User: The target is a DUF695 domain-containing protein from Nonlabens.

Target sequence: MADQIYLEDFDYFNGAKVLHYHEFATPQEVKDEFLTTLEIHALAICDYAGEETMLFYFNDDLDIVMEKEFMIPGQAKEDAATDFPGIDIQWKNK

Starting nanobody: EVQLVESGGGLVQPGGSLRLSCAASGFTFSRYRMGWFRQAPGQEREFVALILAFSRRTVYSDSAKGRFTISRDNAKNTVYLQMNSLKPEDTGVYFCAAKRPTRGRFRPENIDYWGQGTQVTVSS

Predicted structure:
């Protein structure tokens, strides 16, 4: 049995509570604001005590390699869709 | 209430080194992208270096790459700029800058907080 990516084992990243997550079956590429191509294995939408919503992008070691801040989770989901055109992101809830 | 306080500037000869520090207070330092801009007289502020909040990835201007190193210490709420192999064209006021990872590039018009600046002079 192949190892599961470990996001479902984490309730928090950097003090932010995980609300939703998605693990890509195949790594995806995204360009950051400096046009650096990042290889993304997973996403998490996290919440700081109901205030800020964070969208975290992870590599295969679950290191955060990119982050964005939003007011609410729906904005984070919409933004993630723009980064991965043609991918149907199936957010899992925690 | 928010403060960014730069230190470590001064007069140095070409080829020399300086280490700038920027002590932050009044906001959650670990959530902010931190960086440095510089400004020579009669010029606009130009990007020097950036360190991201969570990934700790670093980005440098072409002129800084290979000579300058940005780092941060979240326990001390401090960002540093190690400047080596200094040249007269590095002369200017160096400003610490903080930006949340919201929409907008790390550019002067999008910075949330600025420090007062510290003078770096590289004698010709």
């Amino acid at each position: 049995m192949a190892d599961q990516i470990y996001l479902e084992d984490f309730d928090y990243f950097n003090g932010a509570k995980v609300l939703h997550y998605h693990e890509f079956a195949t790594p995806q590429e995204v360009k950051d604001e400096f046009l650096t191509t990042l290889e993304i294995h997973a996403l998490a939408i996290c919440d700081y005590a109901g205030e800020e919503t964070m969208l975290f992008y992870f590599n295969d070691d679950l290191d955060i390699v990119m982050e964005k801040e939003f007011m609410i989770p729906g904005q984070a989901k919409e933004d993630a869709a723009t980064d991965f055109p043609g991918i149907d992101i199936q957010w899992k809830n925690k | 209430e928010v403060q960014l306080v730069e230190s470590g500037g001064g007069l140095v000869q070409p080829g020399g080194s300086l280490r700038l520090s920027c002590a932050a207070s009044g906001f959650t330092f670990s959530r902010y992208r931190m960086g440095w801009f510089r400004q020579a007289p009669g010029q606009e502020r130009e990007f020097v270096a950036l360190i991201l909040a969570f990934s700790r990835r670093t980005v440098y201007s072409d002129s800084a790459k290979g000579r300058f190193t940005i780092s941060r210490d979240n326990a001390k709420n401090t960002v540093y700029l190690q400047m080596n192999s200094l040249k007269p064209e590095d002369t200017g006021v160096y400003f610490c800058a903080a930006k949340r990872p919201t929409r907008g590039r790390f550019r002067p018009e999008n910075i949330d907080y600025w420090g007062q600046g510290t003078q770096v002079t590289v004698s010709s």

Model: Every structure and outcome here reflects how a prediction model sees the interface, and none is a laboratory measurement.

User: Numbering sequentially along each chain, what does p.Phe54Leu in the nanobody's CDR2 do?

Model: Computed binding goes down relative to the starting design. The binder's Phe54 rests against Asn14, Met54, Phe56, Ile64 and Glu67 of the target, a largely hydrophobic patch. Leucine is also hydrophobic but probably fills that space less well than a ring, although the variant cannot be placed reliably enough to tell.

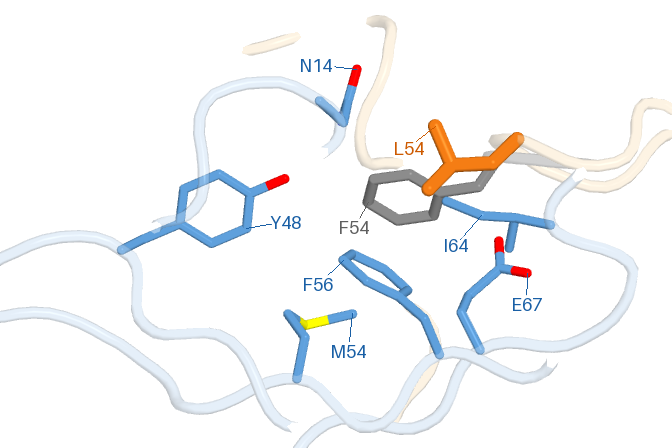
Close-up of p.Phe54Leu, with the old side chain gray, the new one orange, and target residues Asn14, Tyr48, Met54, Phe56, Ile64 and Glu67 blue. Each close-up shows one of several predicted models, with close polar atoms joined by dashes; only those that persist from model to model count as bonds in the text.

User: What if p.Phe54Leu is combined with p.Arg100Lys in CDR3?

Model: The modelled interaction gets much weaker than the start's, and the pose is uncertain. The binder's Arg100 originally forms a salt bridge with target Glu69. Since the pair fares worse than p.Phe54Leu alone, lysine seems to add a cost, perhaps because it keeps the charge but lacks arginine's reach and hydrogen-bonding geometry.

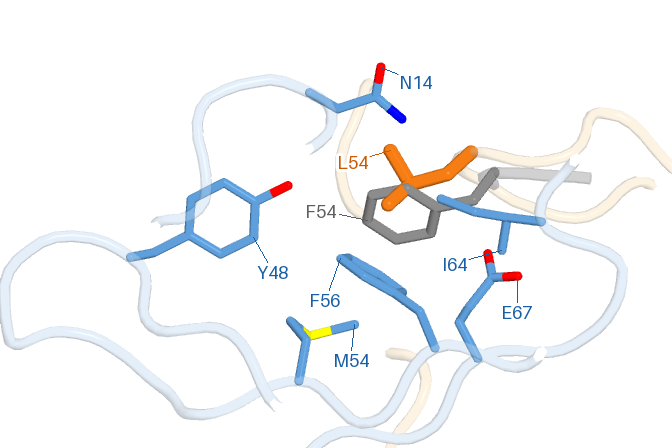
The p.Phe54Leu part of the pair, with target Asn14, Tyr48, Met54, Phe56, Ile64 and Glu67.

User: How does p.Arg57Asn in CDR2 fare?

Model: It is predicted to diminish binding sharply. The binder's Arg57 makes a salt bridge to target Asp32 and a hydrogen bond to the backbone of target Val65. No dependable pose emerges with asparagine, which may be too short and polar to offer anything in their place.

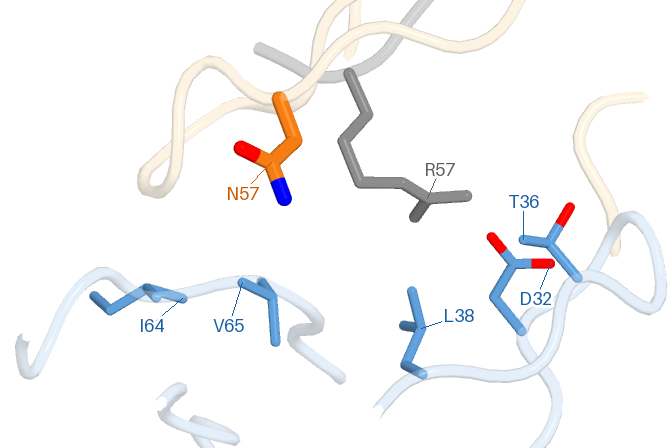
The p.Arg57Asn site beside target Asp32, Thr36, Leu38, Ile64 and Val65.

User: And p.Pro101Leu in CDR3?

Model: Computed binding goes down steeply. The binder's Pro101 lies against target Glu67 and shares a backbone-to-backbone hydrogen bond with target Glu69. Proline's rigid ring plausibly holds the loop in shape against this strand, though the variant's own contacts are unresolved.

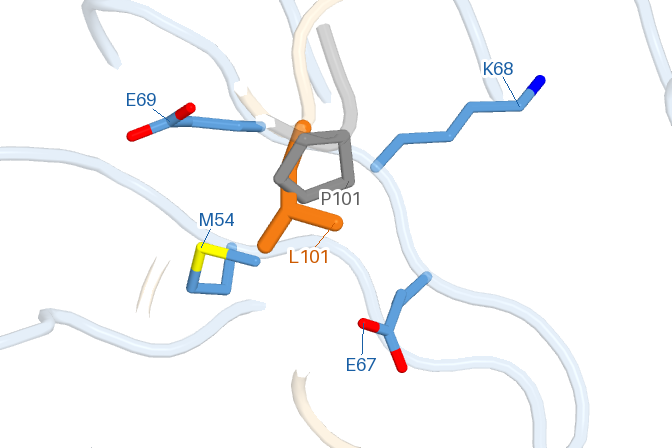
View of p.Pro101Leu with target Met54, Glu67, Lys68 and Glu69.

User: What happens with p.Val59Asp in CDR2?

Model: The modelled interaction becomes far weaker. The binder's Val59 makes a nonpolar contact with target Phe34, and burying a carboxylate against that ring would probably be costly. The variant has no trustworthy pose to confirm this.

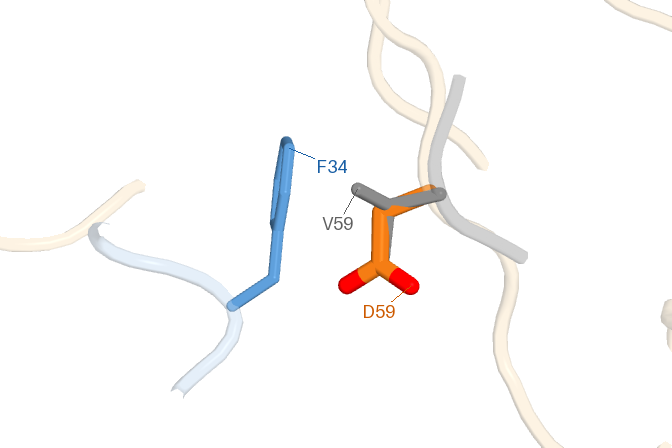
The p.Val59Asp mutation next to target Phe34.

User: What about p.Leu52Ile in CDR2 with p.Phe106Arg in CDR3?

Model: Together they are predicted to diminish binding, so the start remains the current lead. There, the binder's Leu52 only grazes target Glu67, while its Phe106 hydrogen-bonds through the backbone to target Glu33. The variant's placement is uncertain, and these contacts do not reveal which mutation is responsible.

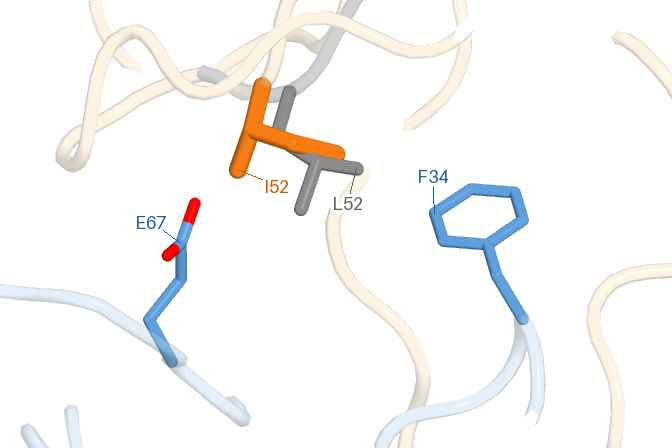
Close-up of p.Leu52Ile with target Phe34 and Glu67.

User: What does p.Arg57Phe do?

Model: Computed binding goes up greatly, and this variant becomes the current lead. Position 57 gives up its salt bridge to target Asp32 and its hydrogen bond to target Val65, and instead lays a ring against Val65. That suggests nonpolar packing suits this spot better than arginine's charge or asparagine's small amide.

Other binder residues adjust too. Arg33 now touches target Glu67, and Leu52 meets target Val65. Phe54 gains a backbone hydrogen bond to target Asn14 while losing its packing against the target's Asn14, Ile64 and Glu67.

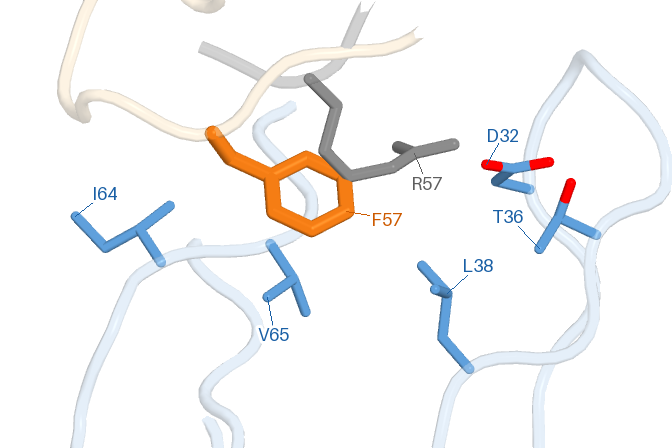
The p.Arg57Phe site beside target Asp32, Thr36, Leu38, Ile64 and Val65.

User: On that background, how do p.Ser55Asn and p.Phe57Asn in CDR2 behave together?

Model: The modelled interaction gets much weaker, with no reliable pose. In the current lead, Ser55 sits against target Ile64 and hydrogen-bonds to its backbone, while Phe57 covers target Val65. Losing the ring is a plausible cause, given the earlier Asn57 result, but the two effects cannot be separated.

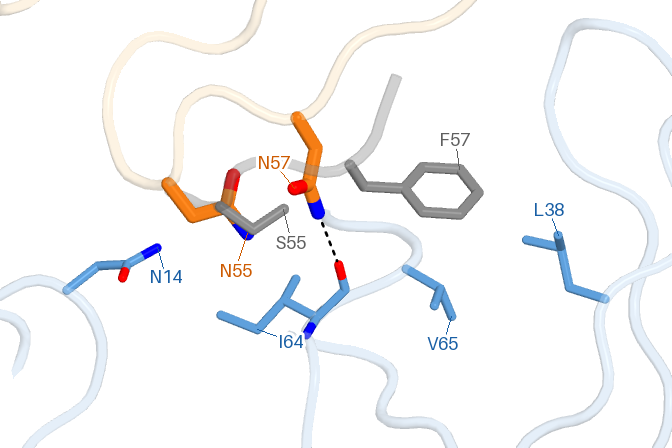
Both p.Ser55Asn and p.Phe57Asn, with target Asn14, Leu38, Ile64 and Val65.

User: And p.Ser55Lys by itself?

Model: It is predicted to diminish binding severely. Lysine replaces the small hydroxyl side chain that bonds to the backbone of target Ile64, and may be too long for so close an approach. Where the variant would sit is unclear.

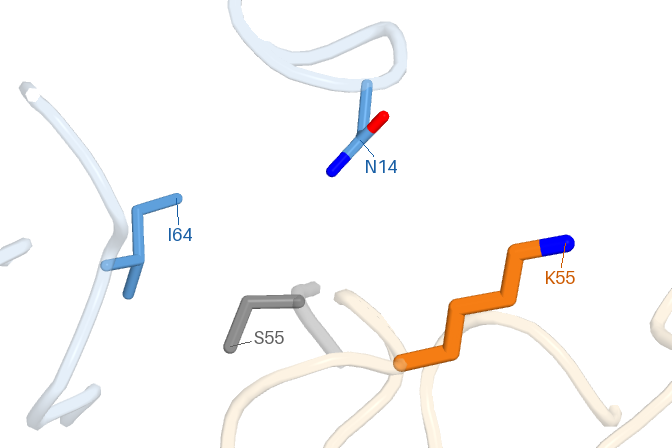
The p.Ser55Lys variant laid onto the earlier design's pose, with target Asn14 and Ile64.

User: What comes of p.Leu52Ile with p.Thr102Ser in CDR3?

Model: Computed binding goes down a long way. In the current lead, Leu52 contacts target Val65 and Glu67, and Thr102 contacts target Glu69. Moving a branch point and removing a methyl group could each loosen the fit, but with paired mutations and an uncertain pose, neither can be singled out.

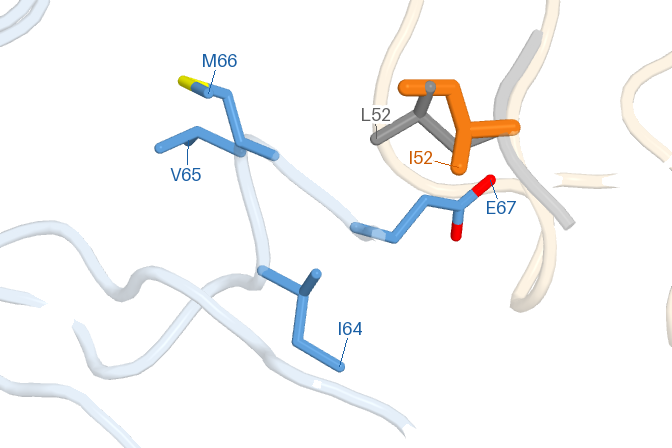
View of p.Leu52Ile, with the variant superimposed on the earlier design's pose, near target Ile64, Val65, Met66 and Glu67.

User: How about p.Arg103Val in CDR3?

Model: This is predicted to boost binding, and it joins Phe57 in the current lead. The binder's Arg103 forms a salt bridge with target Asp79, whereas valine has no consistent partner on the target. The contacts do not explain the gain.

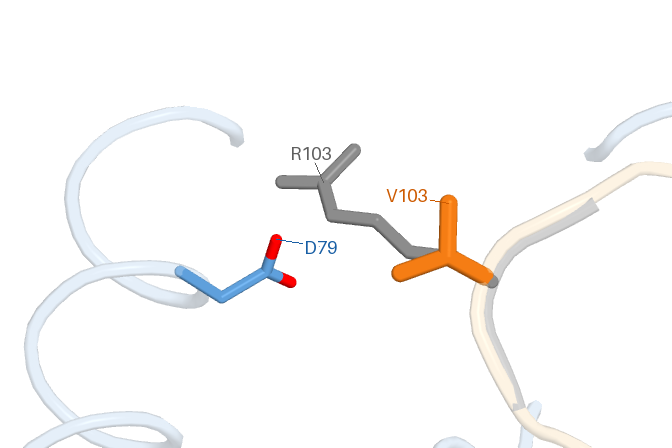
The p.Arg103Val mutation near target Asp79.

User: What does p.Arg31Asn in CDR1 do?

Model: The modelled interaction gets far weaker. The binder's Arg31 leans on target Tyr48 and forms salt bridges with target Glu51 and Glu52. Asparagine keeps the Tyr48 contact and hydrogen-bonds to Glu52, and the binder's Ser30 adds a hydrogen bond to Tyr48. These neutral bonds apparently cannot replace a positive charge beside the glutamates.

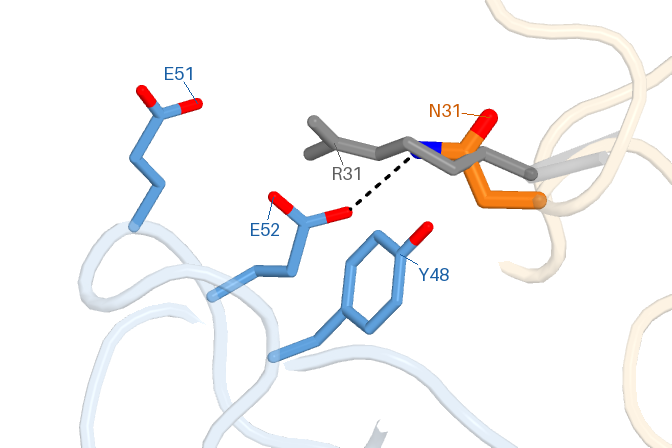
Close-up of p.Arg31Asn with target Tyr48, Glu51 and Glu52.

User: And p.Arg31Phe together with p.Phe57Tyr?

Model: Computed binding goes down. The binder's Phe31 rests against target Tyr48 and Glu52 without arginine's salt bridges, while its Tyr57 retains the contact with target Val65. The missing charge is again a likely cause, although tyrosine's added hydroxyl could also contribute.

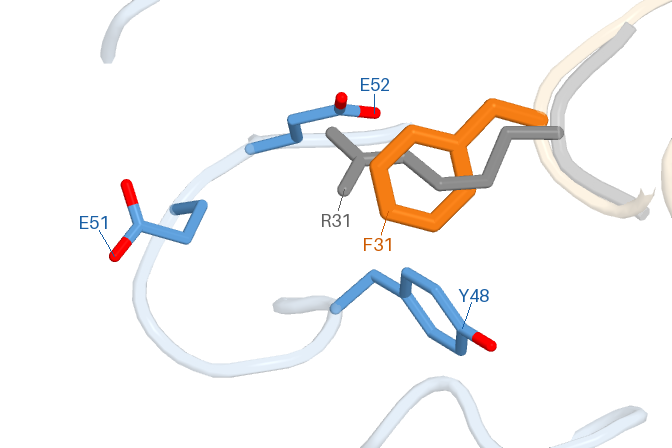
Close-up of p.Arg31Phe with target Tyr48, Glu51 and Glu52.

User: What about p.Gly104Glu and p.Arg107Ala, both in CDR3?

Model: The modelled interaction gets stronger, and both are carried into the current lead. The binder's Gly104 only brushes target Glu33, and Glu104 has no persistent target contact, nor does position 107 before or after. However, the binder's Val103 now reaches target Phe70. The loop may settle differently, but neither mutation can be credited alone.

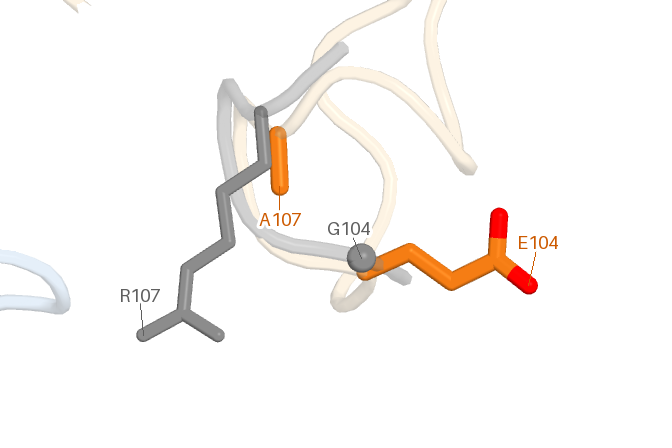
The p.Gly104Glu and p.Arg107Ala sites, with no target residue close enough to draw.

User: How does p.Ser55Arg fare on that design?

Model: Computed binding goes down sharply. Serine's packing and hydrogen bond with target Ile64 disappear, and arginine finds no stable contact in return. As with lysine, a long, charged side chain seems a poor fit.

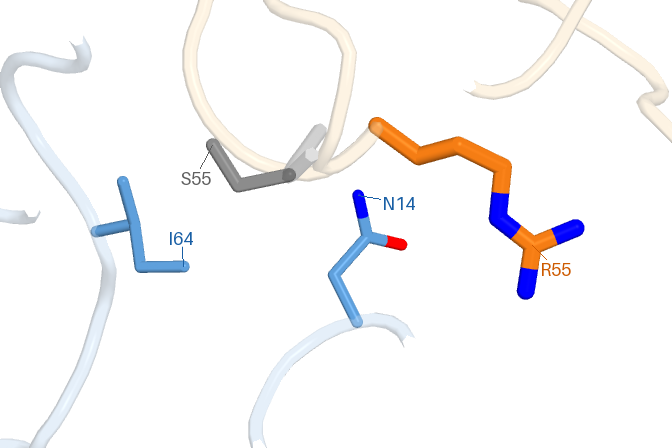
The p.Ser55Arg mutation beside target Asn14 and Ile64.

User: And p.Ser55Trp?

Model: Tryptophan is predicted to diminish binding greatly. It lies against target Asp63 and Ile64 and hydrogen-bonds to Asp63, but serine's bond to the Ile64 backbone is gone, as is the backbone bond from binder Phe54 to target Asn14. Its bulk probably disturbs the loop more than the new contacts can repay.

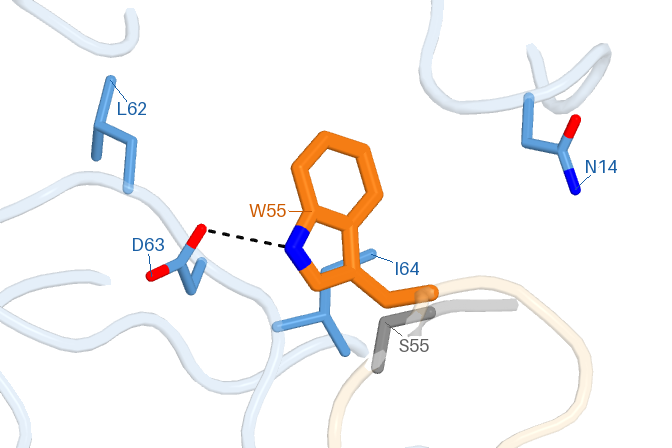
View of p.Ser55Trp with target Asn14, Leu62, Asp63 and Ile64.

User: What happens with p.Leu52Tyr?

Model: The modelled interaction becomes much weaker. Leucine nestles against target Val65 and Glu67, whereas tyrosine only skims target Asp32, Glu33, Phe34 and Glu67. The binder loses backbone hydrogen bonds from Ala53 to target Glu67 and from Phe54 to target Asn14 and Glu67.

In exchange, its Arg33 gains a salt bridge with Glu67 and a hydrogen bond to that residue's backbone, and its Phe54 touches Asn14. The larger ring seems to push CDR2 out of position.

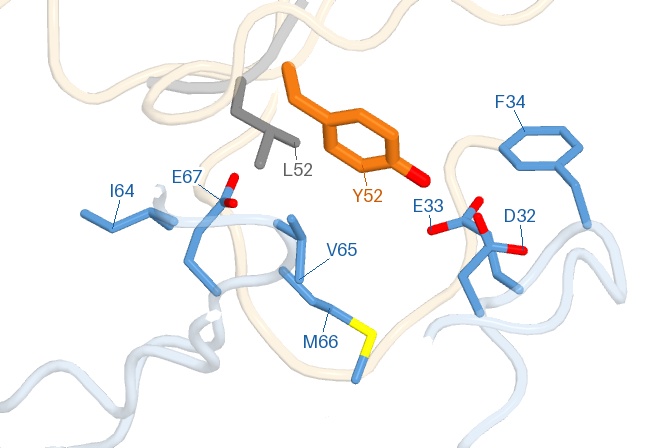
The p.Leu52Tyr site among target Asp32, Glu33, Phe34, Ile64, Val65, Met66 and Glu67.

User: What does p.Arg33His in CDR1 do?

Model: Computed binding goes down heavily. Histidine preserves the packing against target Glu67 but loses the salt bridge to target Glu33, presumably because it is shorter and mostly uncharged. The binder's Phe54 and Ser55 pick up contacts with Glu67, while its Pro101 loses contact with that residue and its Leu52 leaves target Val65.

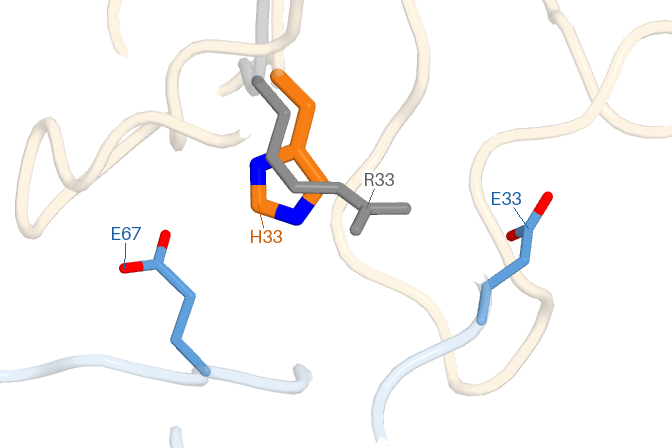
Close-up of p.Arg33His with target Glu33 and Glu67.

User: How about p.Val59Ile with p.Arg100His?

Model: The pair is predicted to diminish binding by a wide margin. The binder's Ile59 still meets target Phe34, but its His100 offers only a hydrogen bond to target Glu69, where arginine forms salt bridges with target Glu52 and Glu69. That loss is a plausible explanation, though isoleucine's extra bulk cannot be excluded.

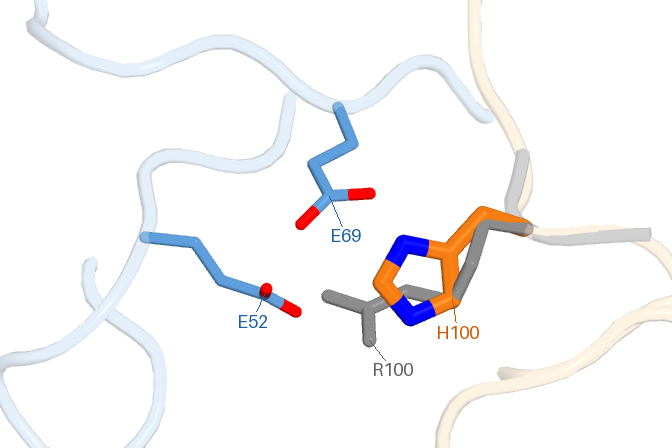
The p.Arg100His mutation with target Glu52 and Glu69.

User: Which design ranks highest overall?

Model: The one carrying p.Arg57Phe, p.Arg103Val, p.Gly104Glu and p.Arg107Ala. Its modelled interaction is far stronger than the start's, and its interface is predicted with confidence.

Its sequence: EVQLVESGGGLVQPGGSLRLSCAASGFTFSRYRMGWFRQAPGQEREFVALILAFSRFTVYSDSAKGRFTISRDNAKNTVYLQMNSLKPEDTGVYFCAAKRPTVERFAPENIDYWGQGTQVTVSS

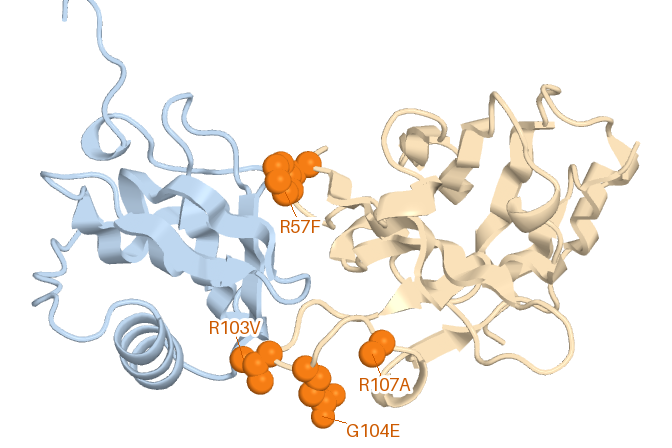
The whole final complex, with the target pale blue, the binder pale orange, and side chains that differ from the start as orange spheres.

User: What does this target want from a binder?

Model: The predictions favor a close fit along the target's Ile64 to Phe70 stretch. The binder's Ala53, Phe54 and Pro101 supply backbone hydrogen bonds there, supported by leucine at 52, a small serine at 55 and phenylalanine at 57. Hydrophobic packing extends to either side, with the binder's Phe54 ring on target Tyr48, Met54 and Phe56, and its Leu50, Val59 and framework Phe47 on target Phe34.

They also favor arginine at binder positions 31, 33 and 100, facing target Glu52, Glu33 and the Glu52 and Glu69 pair, respectively. Positive charge is not preferred everywhere, since computed binding goes up when Phe57 or Val103 replaces a salt-bridging arginine. Glu104 and Ala107 are favored as a pair, perhaps through loop shape.

The changes to avoid, on these predictions, are larger side chains at binder position 55, tyrosine at 52, leucine at 54 or 101, asparagine at 57, aspartate at 59, and giving up the arginines that face the target's glutamates.